The target was the bacterial LexA repressor.

Target sequence: MNLKIIIPSYETKLESPYYVTGVEAGFPSPCDDHIEKQLDLNDHLIGNKDSTFFVRVSGDSMINAGIFDNDLLIVDKSLEAKHNSIVIAIINDEFTVKRLKINKDGSMMLMPENEKYQPIILNELEELSIWGVVTSVIRSFI

Starting binder: GGLTKKEKELEEKKKREKKASKIFKVLDKQFKEDLSKLDPKDRKKYIKDFAQFLINFFKDDEKKYGYYIDYPGLESLEELLEVVKESQ

A model of the two together, with the target as the first chain:
Amino acid sequence: MNLKIIIPSYETKLESPYYVTGVEAGFPSPCDDHIEKQLDLNDHLIGNKDSTFFVRVSGDSMINAGIFDNDLLIVDKSLEAKHNSIVIAIINDEFTVKRLKINKDGSMMLMPENEKYQPIILNELEELSIWGVVTSVIRSFI
Amino acid sequence: GGLTKKEKELEEKKKREKKASKIFKVLDKQFKEDLSKLDPKDRKKYIKDFAQFLINFFKDDEKKYGYYIDYPGLESLEELLEVVKESQ
């Protein structure tokens, strides 16, 4: 199984109208004020462009978490992985996506979300293999 | 006991550098594979975007921690990015 990192384009900016219905704060006679805003999906979905990368999913080890083959994952390397975080890790020199389990004794496991696969127990050196935390899944139906 | 503040910072820096080295190894493999599959006309943009991604990605640590993670290949990527930008 081989996850692929998707390289963002740094030369593209696409803004689409985003309508906000708002009432100006403070007074009892509000005007009906339609404020048109611009939505750039990169700005909307990405908290920190310098720490964020995208991963194309290959395989089915996370289907019970709603992550399917060919999904696009948004990943942030600046976030601290916590118990139950979905993470990108490097195992056997390959990227993998799993759910992080932190046991009460502090030991860590990478849990598949599919009964066909076995957990991966991380020793202290392998804890350095967690690269980033998955924040979003984008799936195309066409 | 335990570690001083400076010793803790050095230990954490070493951990991040080891992690960055592992990540760079995997990314370099993908970069070479993708290049070999791209039509020559598309390679220049791909090289530019990939180099810029890696530079931003590994240099984010200065913004967060006040120092760079020093990885030996990074200077070569900065040089490559400048060459690609100049030939646009």

All structures were generated by models, and the effects on binding were predicted from those interfaces rather than measured.

The first candidate carried K48->N and F57->Y, both in the binder's second helix. K48 had no steady contact, while F57 lay against LexA S51, F53, K77 and W131. The predicted hold on the target was about unchanged, and the starting binder remained the parent sequence. The tyrosine lost S51 but hydrogen-bonded to W131, possibly an even trade.

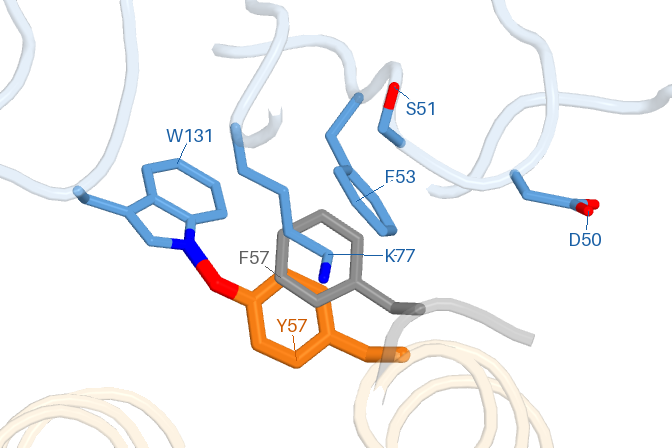
F57->Y near LexA F53, K77 and W131, with the old side chain gray, the new one orange and target residues blue. The close-ups each come from a single predicted structure, whose polar contacts are dashed; the text goes by what most predictions agree on, which may be fewer bonds.

Next came Q30->I and D34->T in the first helix, with K45->N in the second. Q30 touched LexA K4 and I5 and hydrogen-bonded to the I5 backbone, D34 formed a salt bridge with K4, and K45 had no steady partner. Predicted recognition was poorer than in the parent sequence. No reliable complex emerged, though the loss of two polar links was a plausible cause.

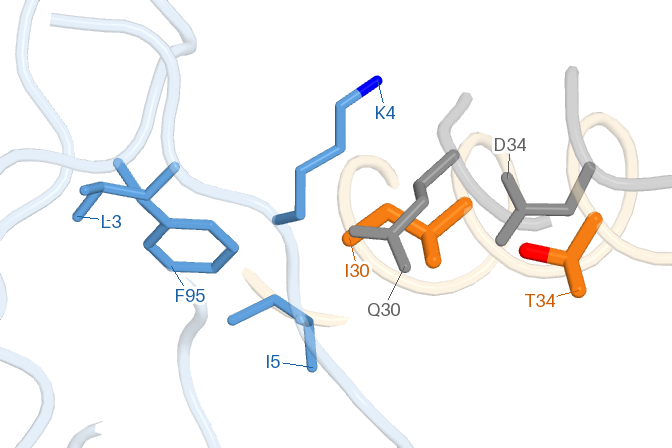
Q30->I and D34->T near LexA K4 and I5.

I23->S and D49->W replaced a first-helix residue resting on LexA I90 and W131 and a second-helix residue grazing I7. The computed advantage went to the parent sequence. The variant's placement was uncertain; serine may have left a hydrophobic patch uncovered, or tryptophan may have been too bulky.

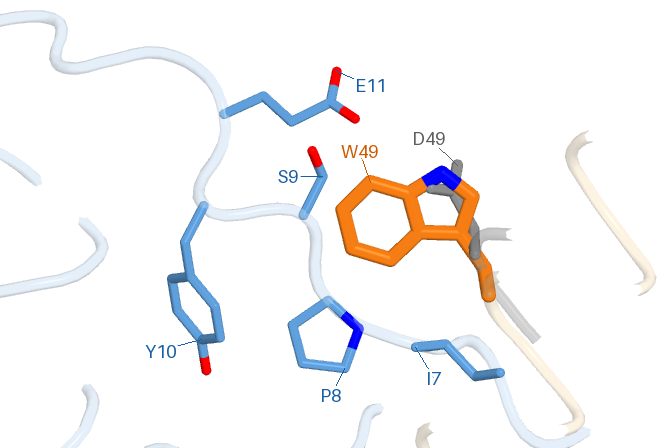
D49->W near LexA I7 and Y10.

Q30->E and K48->Y altered the backbone-binding glutamine and a lysine with no steady contact. This candidate was expected to bind more weakly than the parent sequence, and had no dependable model. Glutamate lacks the hydrogen-bond donor of glutamine's amide, which may have mattered.

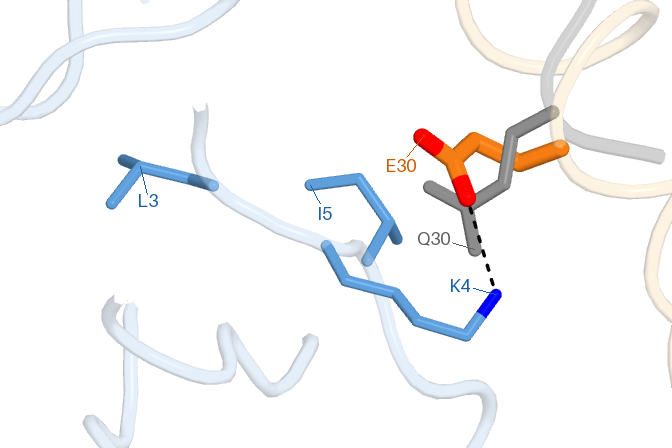
Q30->E near LexA K4 and I5.

D34->L and D61->E changed the binder's salt-bridge partners for LexA K4 and K77, respectively. Association was predicted to be disfavored relative to the parent sequence. The bound arrangement was unresolved, but leucine could not pair with a charge, and glutamate would have altered the reach toward K77.

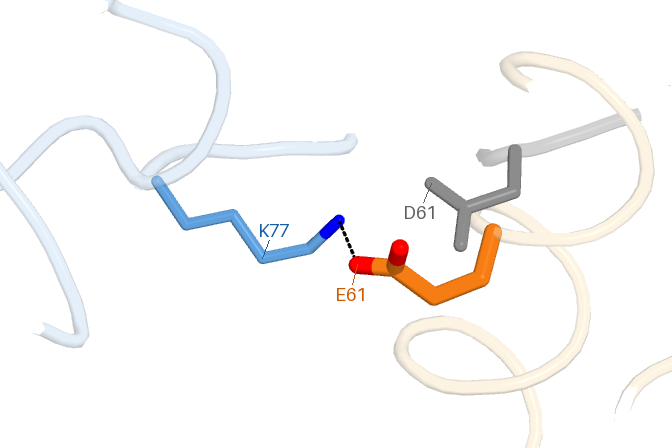
D61->E near LexA K77.

K48->R and D61->N kept the charge at a position without steady contacts and neutralized the partner of LexA K77. The modelled hold loosened. Losing that salt bridge might have been responsible, although no trustworthy structure was available to show it.

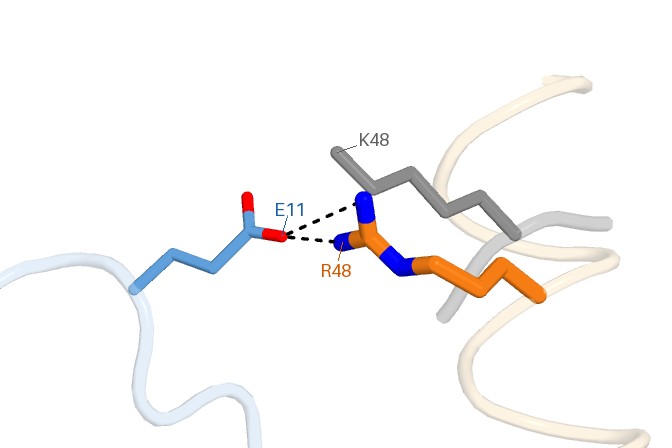
K48->R near LexA E11.

K22->R and L27->M lay in the first helix, where K22 brushed LexA I90, L125 and S129, and L27 nestled against I5, F95 and W131. Predicted recognition roughly equalled that of the parent sequence, which was retained. Arginine hydrogen-bonded to the I90 backbone, and methionine kept all of leucine's partners, suggesting that either flexible hydrophobic residue suited the site.

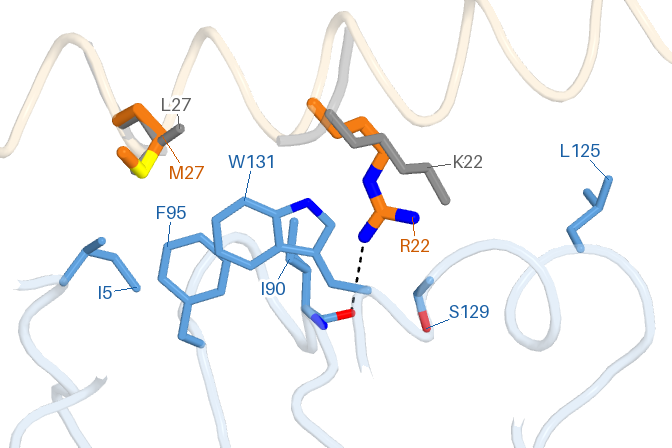
L27->M and K22->R near LexA I5, I90, F95 and W131.

I23->L, V26->A and Q30->W ran along one face of the first helix. I23 covered LexA I90 and W131, V26 met I90, D93 and F95, and Q30 held the I5 backbone. The prediction favored the parent sequence. Without a credible complex, the effects of the three mutations could not be separated.

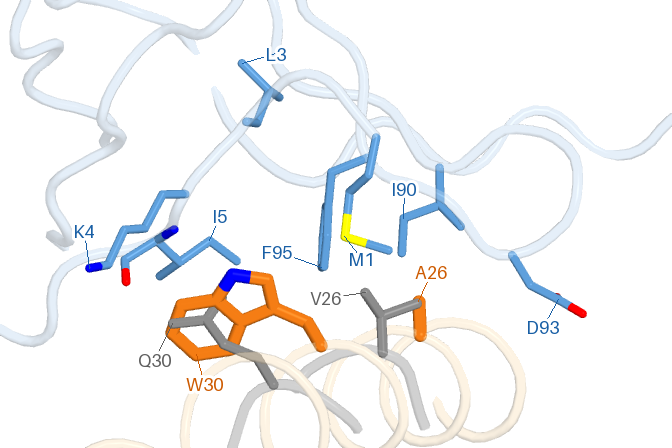
Q30->W and V26->A near LexA K4, I5, I90 and F95.

F53->L and F57->W changed two aromatic residues of the second helix. The binder's F53 touched LexA I5, I7, P8 and F53, while F57 sat between LexA K77 and W131. Binding was expected to be on par with the parent sequence, which stayed. Leucine kept only P8, but W57 preserved the packing and made a backbone hydrogen bond with LexA D50, so gains may have offset losses.

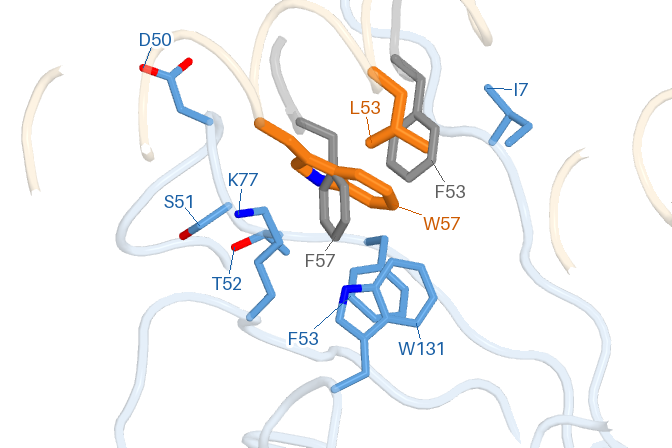
F57->W and F53->L near LexA I7, D50, F53 and W131.

V26->A shortened the side chain facing LexA I90, D93 and F95, while E78->K reversed a third-helix charge with no steady target contact. Predicted association was strongly favored, and this candidate became the parent sequence. Alanine still met I90 and F95, the binder's K29 gained a salt bridge with LexA E94, and its F58 reached W131. A smaller residue may have let the helix settle closer, though K78 could have contributed indirectly.

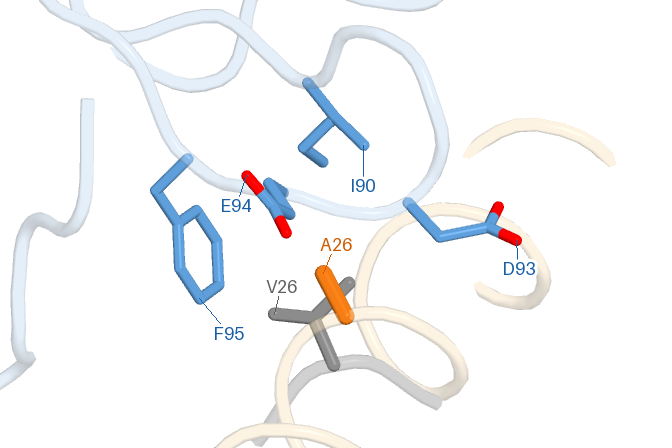
V26->A near LexA I90, E94 and F95.

K25->R and A26->L followed. K25 formed a salt bridge with LexA D93, and A26 touched I90 and F95. The computed hold loosened greatly. Arginine kept the bridge, and leucine added contacts with D93 and E94, but the binder's K29 lost E94. The extra bulk probably disturbed a close fit.

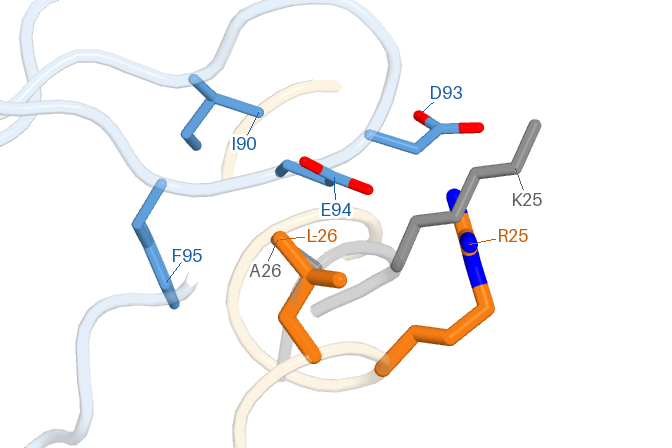
A26->L and K25->R near LexA I90, D93, E94 and F95.

K18->R, K19->R and Q30->L altered first-helix contacts with LexA L128, the I130 backbone and the I5 backbone, respectively. Predicted recognition was far poorer than in the parent sequence. R19 added a backbone bond to LexA L128, but R18 only skimmed that residue, and L30 touched I5 without hydrogen-bonding. Every candidate replacing Q30 had fared worse, hinting that its amide mattered, although it was never changed alone.

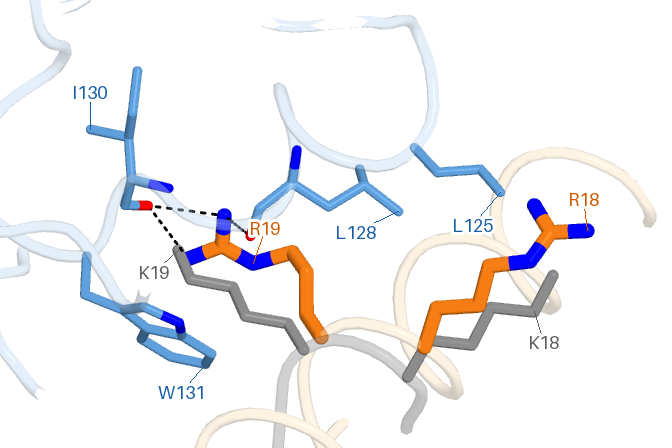
K19->R and K18->R near LexA L128 and I130.

K18->Y and K29->F put aromatic rings in place of lysines touching LexA L128 and E94. The modelled advantage lay with the parent sequence. Tyrosine covered both L125 and L128, whereas phenylalanine found no steady partner. The lost salt bridge to E94 likely outweighed the added packing.

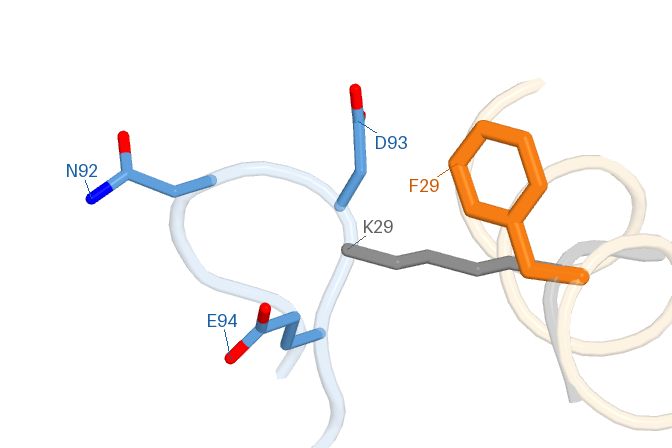
K29->F near LexA D93 and E94.

K22->L and F57->Q came next. K22 lightly touched LexA I90, L125, E126 and S129, and F57 spread across D50 to F53, K77 and W131. This candidate was expected to bind more strongly and became the parent sequence. Leucine settled on L128 and S129, while glutamine gave up most of the ring's packing and hydrogen-bonded to K77 and the T52 backbone. Either new fit could have explained the gain, which came despite the binder's D61 losing its bridge to K77.

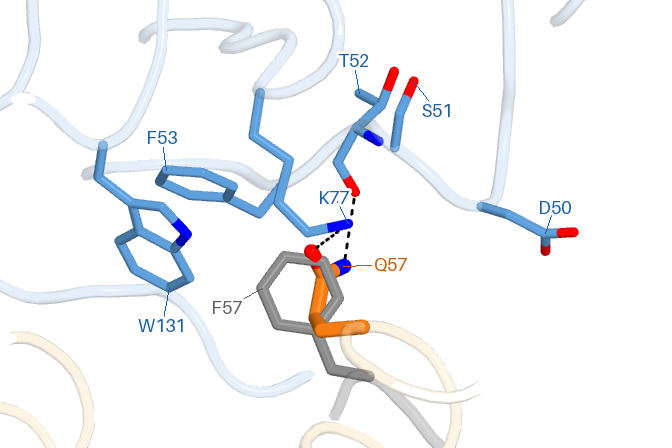
F57->Q near LexA T52, K77 and W131.

K25->E, D34->A and F58->L changed residues that lay against LexA D93, paired with K4 and grazed W131, respectively. Predicted association was heavily disfavored relative to the parent sequence. E25 placed a negative charge beside D93, A34 and L58 had no steady partners, and the binder's L22 lost its packing. Repulsion and the missing salt bridge probably both contributed.

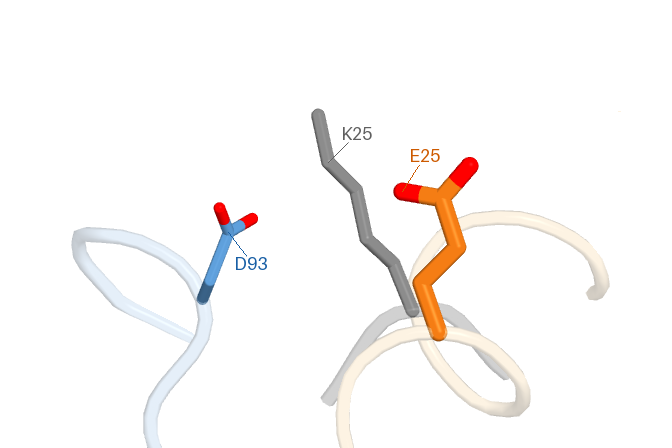
K25->E near LexA D93.

K25->R and D42->E preserved the charges of the residue against LexA D93 and of a second-helix residue without steady contacts. The predicted hold stayed about the same, and neither mutation was kept. Arginine formed a salt bridge with D93 to no evident benefit. Its tolerance here pointed to A26->L as the likelier liability in their earlier pairing.

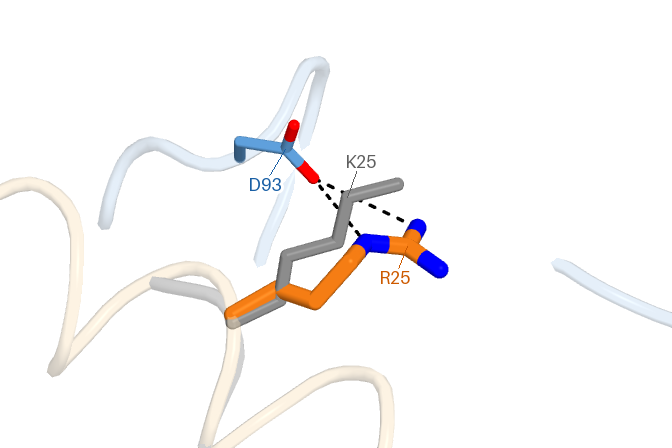
K25->R near LexA D93.

A20->L, K25->R and L80->T combined that substitution opposite LexA D93 with mutations in the first and third helices at positions lacking steady target contacts. Predicted recognition improved, making this the parent sequence. R25 paired with D93 and the binder's F58 regained W131, while L20 and T80 stayed off the target. Since K25->R had just appeared neutral, the other mutations may have adjusted the fold, but the contacts did not settle this.

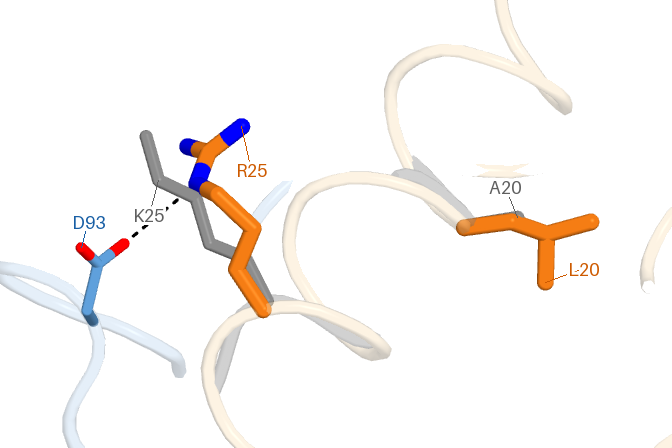
K25->R and A20->L, with LexA D93.

F50->M and Y68->D replaced a second-helix ring resting on LexA I7 and a loop residue with no steady target contact. The computed comparison favored the parent sequence. Methionine scarcely reached I7, suggesting lost hydrophobic cover, although D68 might also have unsettled the binder.

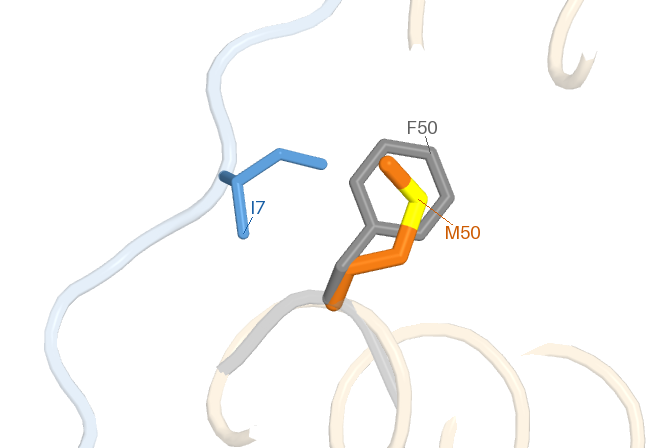
F50->M near LexA I7.

The best design carried A20->L, K22->L, K25->R, V26->A, F57->Q, E78->K and L80->T. It was predicted to bind far better than the start, with a confidently modelled interface.

Final binder: GGLTKKEKELEEKKKREKKLSLIFRALDKQFKEDLSKLDPKDRKKYIKDFAQFLINQFKDDEKKYGYYIDYPGLESLKETLEVVKESQ

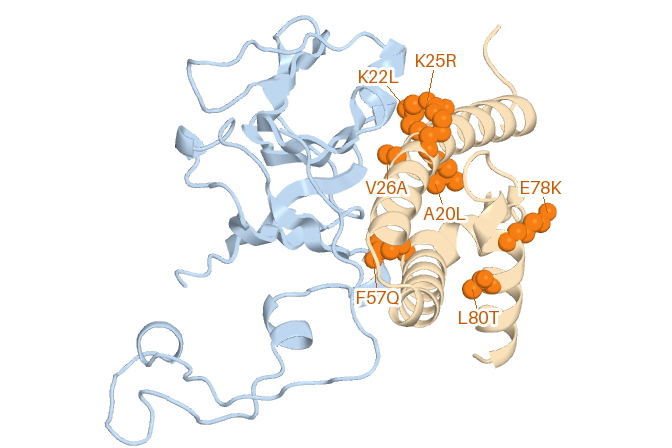
The final complex, with LexA pale blue, the binder pale orange and side chains differing from the start as orange spheres.

The predictions favored a binder whose first helix covered LexA I5, I90, F95 and W131 with hydrophobic residues: isoleucine at 23, a small alanine at 26, and leucine or methionine at 27. Around these, they favored leucine at 22 against LexA L128, positive charges at 25 and 29 opposite D93 and E94, glutamine at 30 for the I5 backbone, and aspartate at 34 for K4. In the second helix, phenylalanines at 50 and 53 covered LexA I7, and glutamine at 57 supplied hydrogen bonds to T52 and K77, although aromatic residues were tolerated there.

The predictions argued against a bulky residue at binder position 26, an acid at 25, replacement of Q30, and removal of the charges at 29 and 34. Because mutations always came in groups, these preferences remained inferences.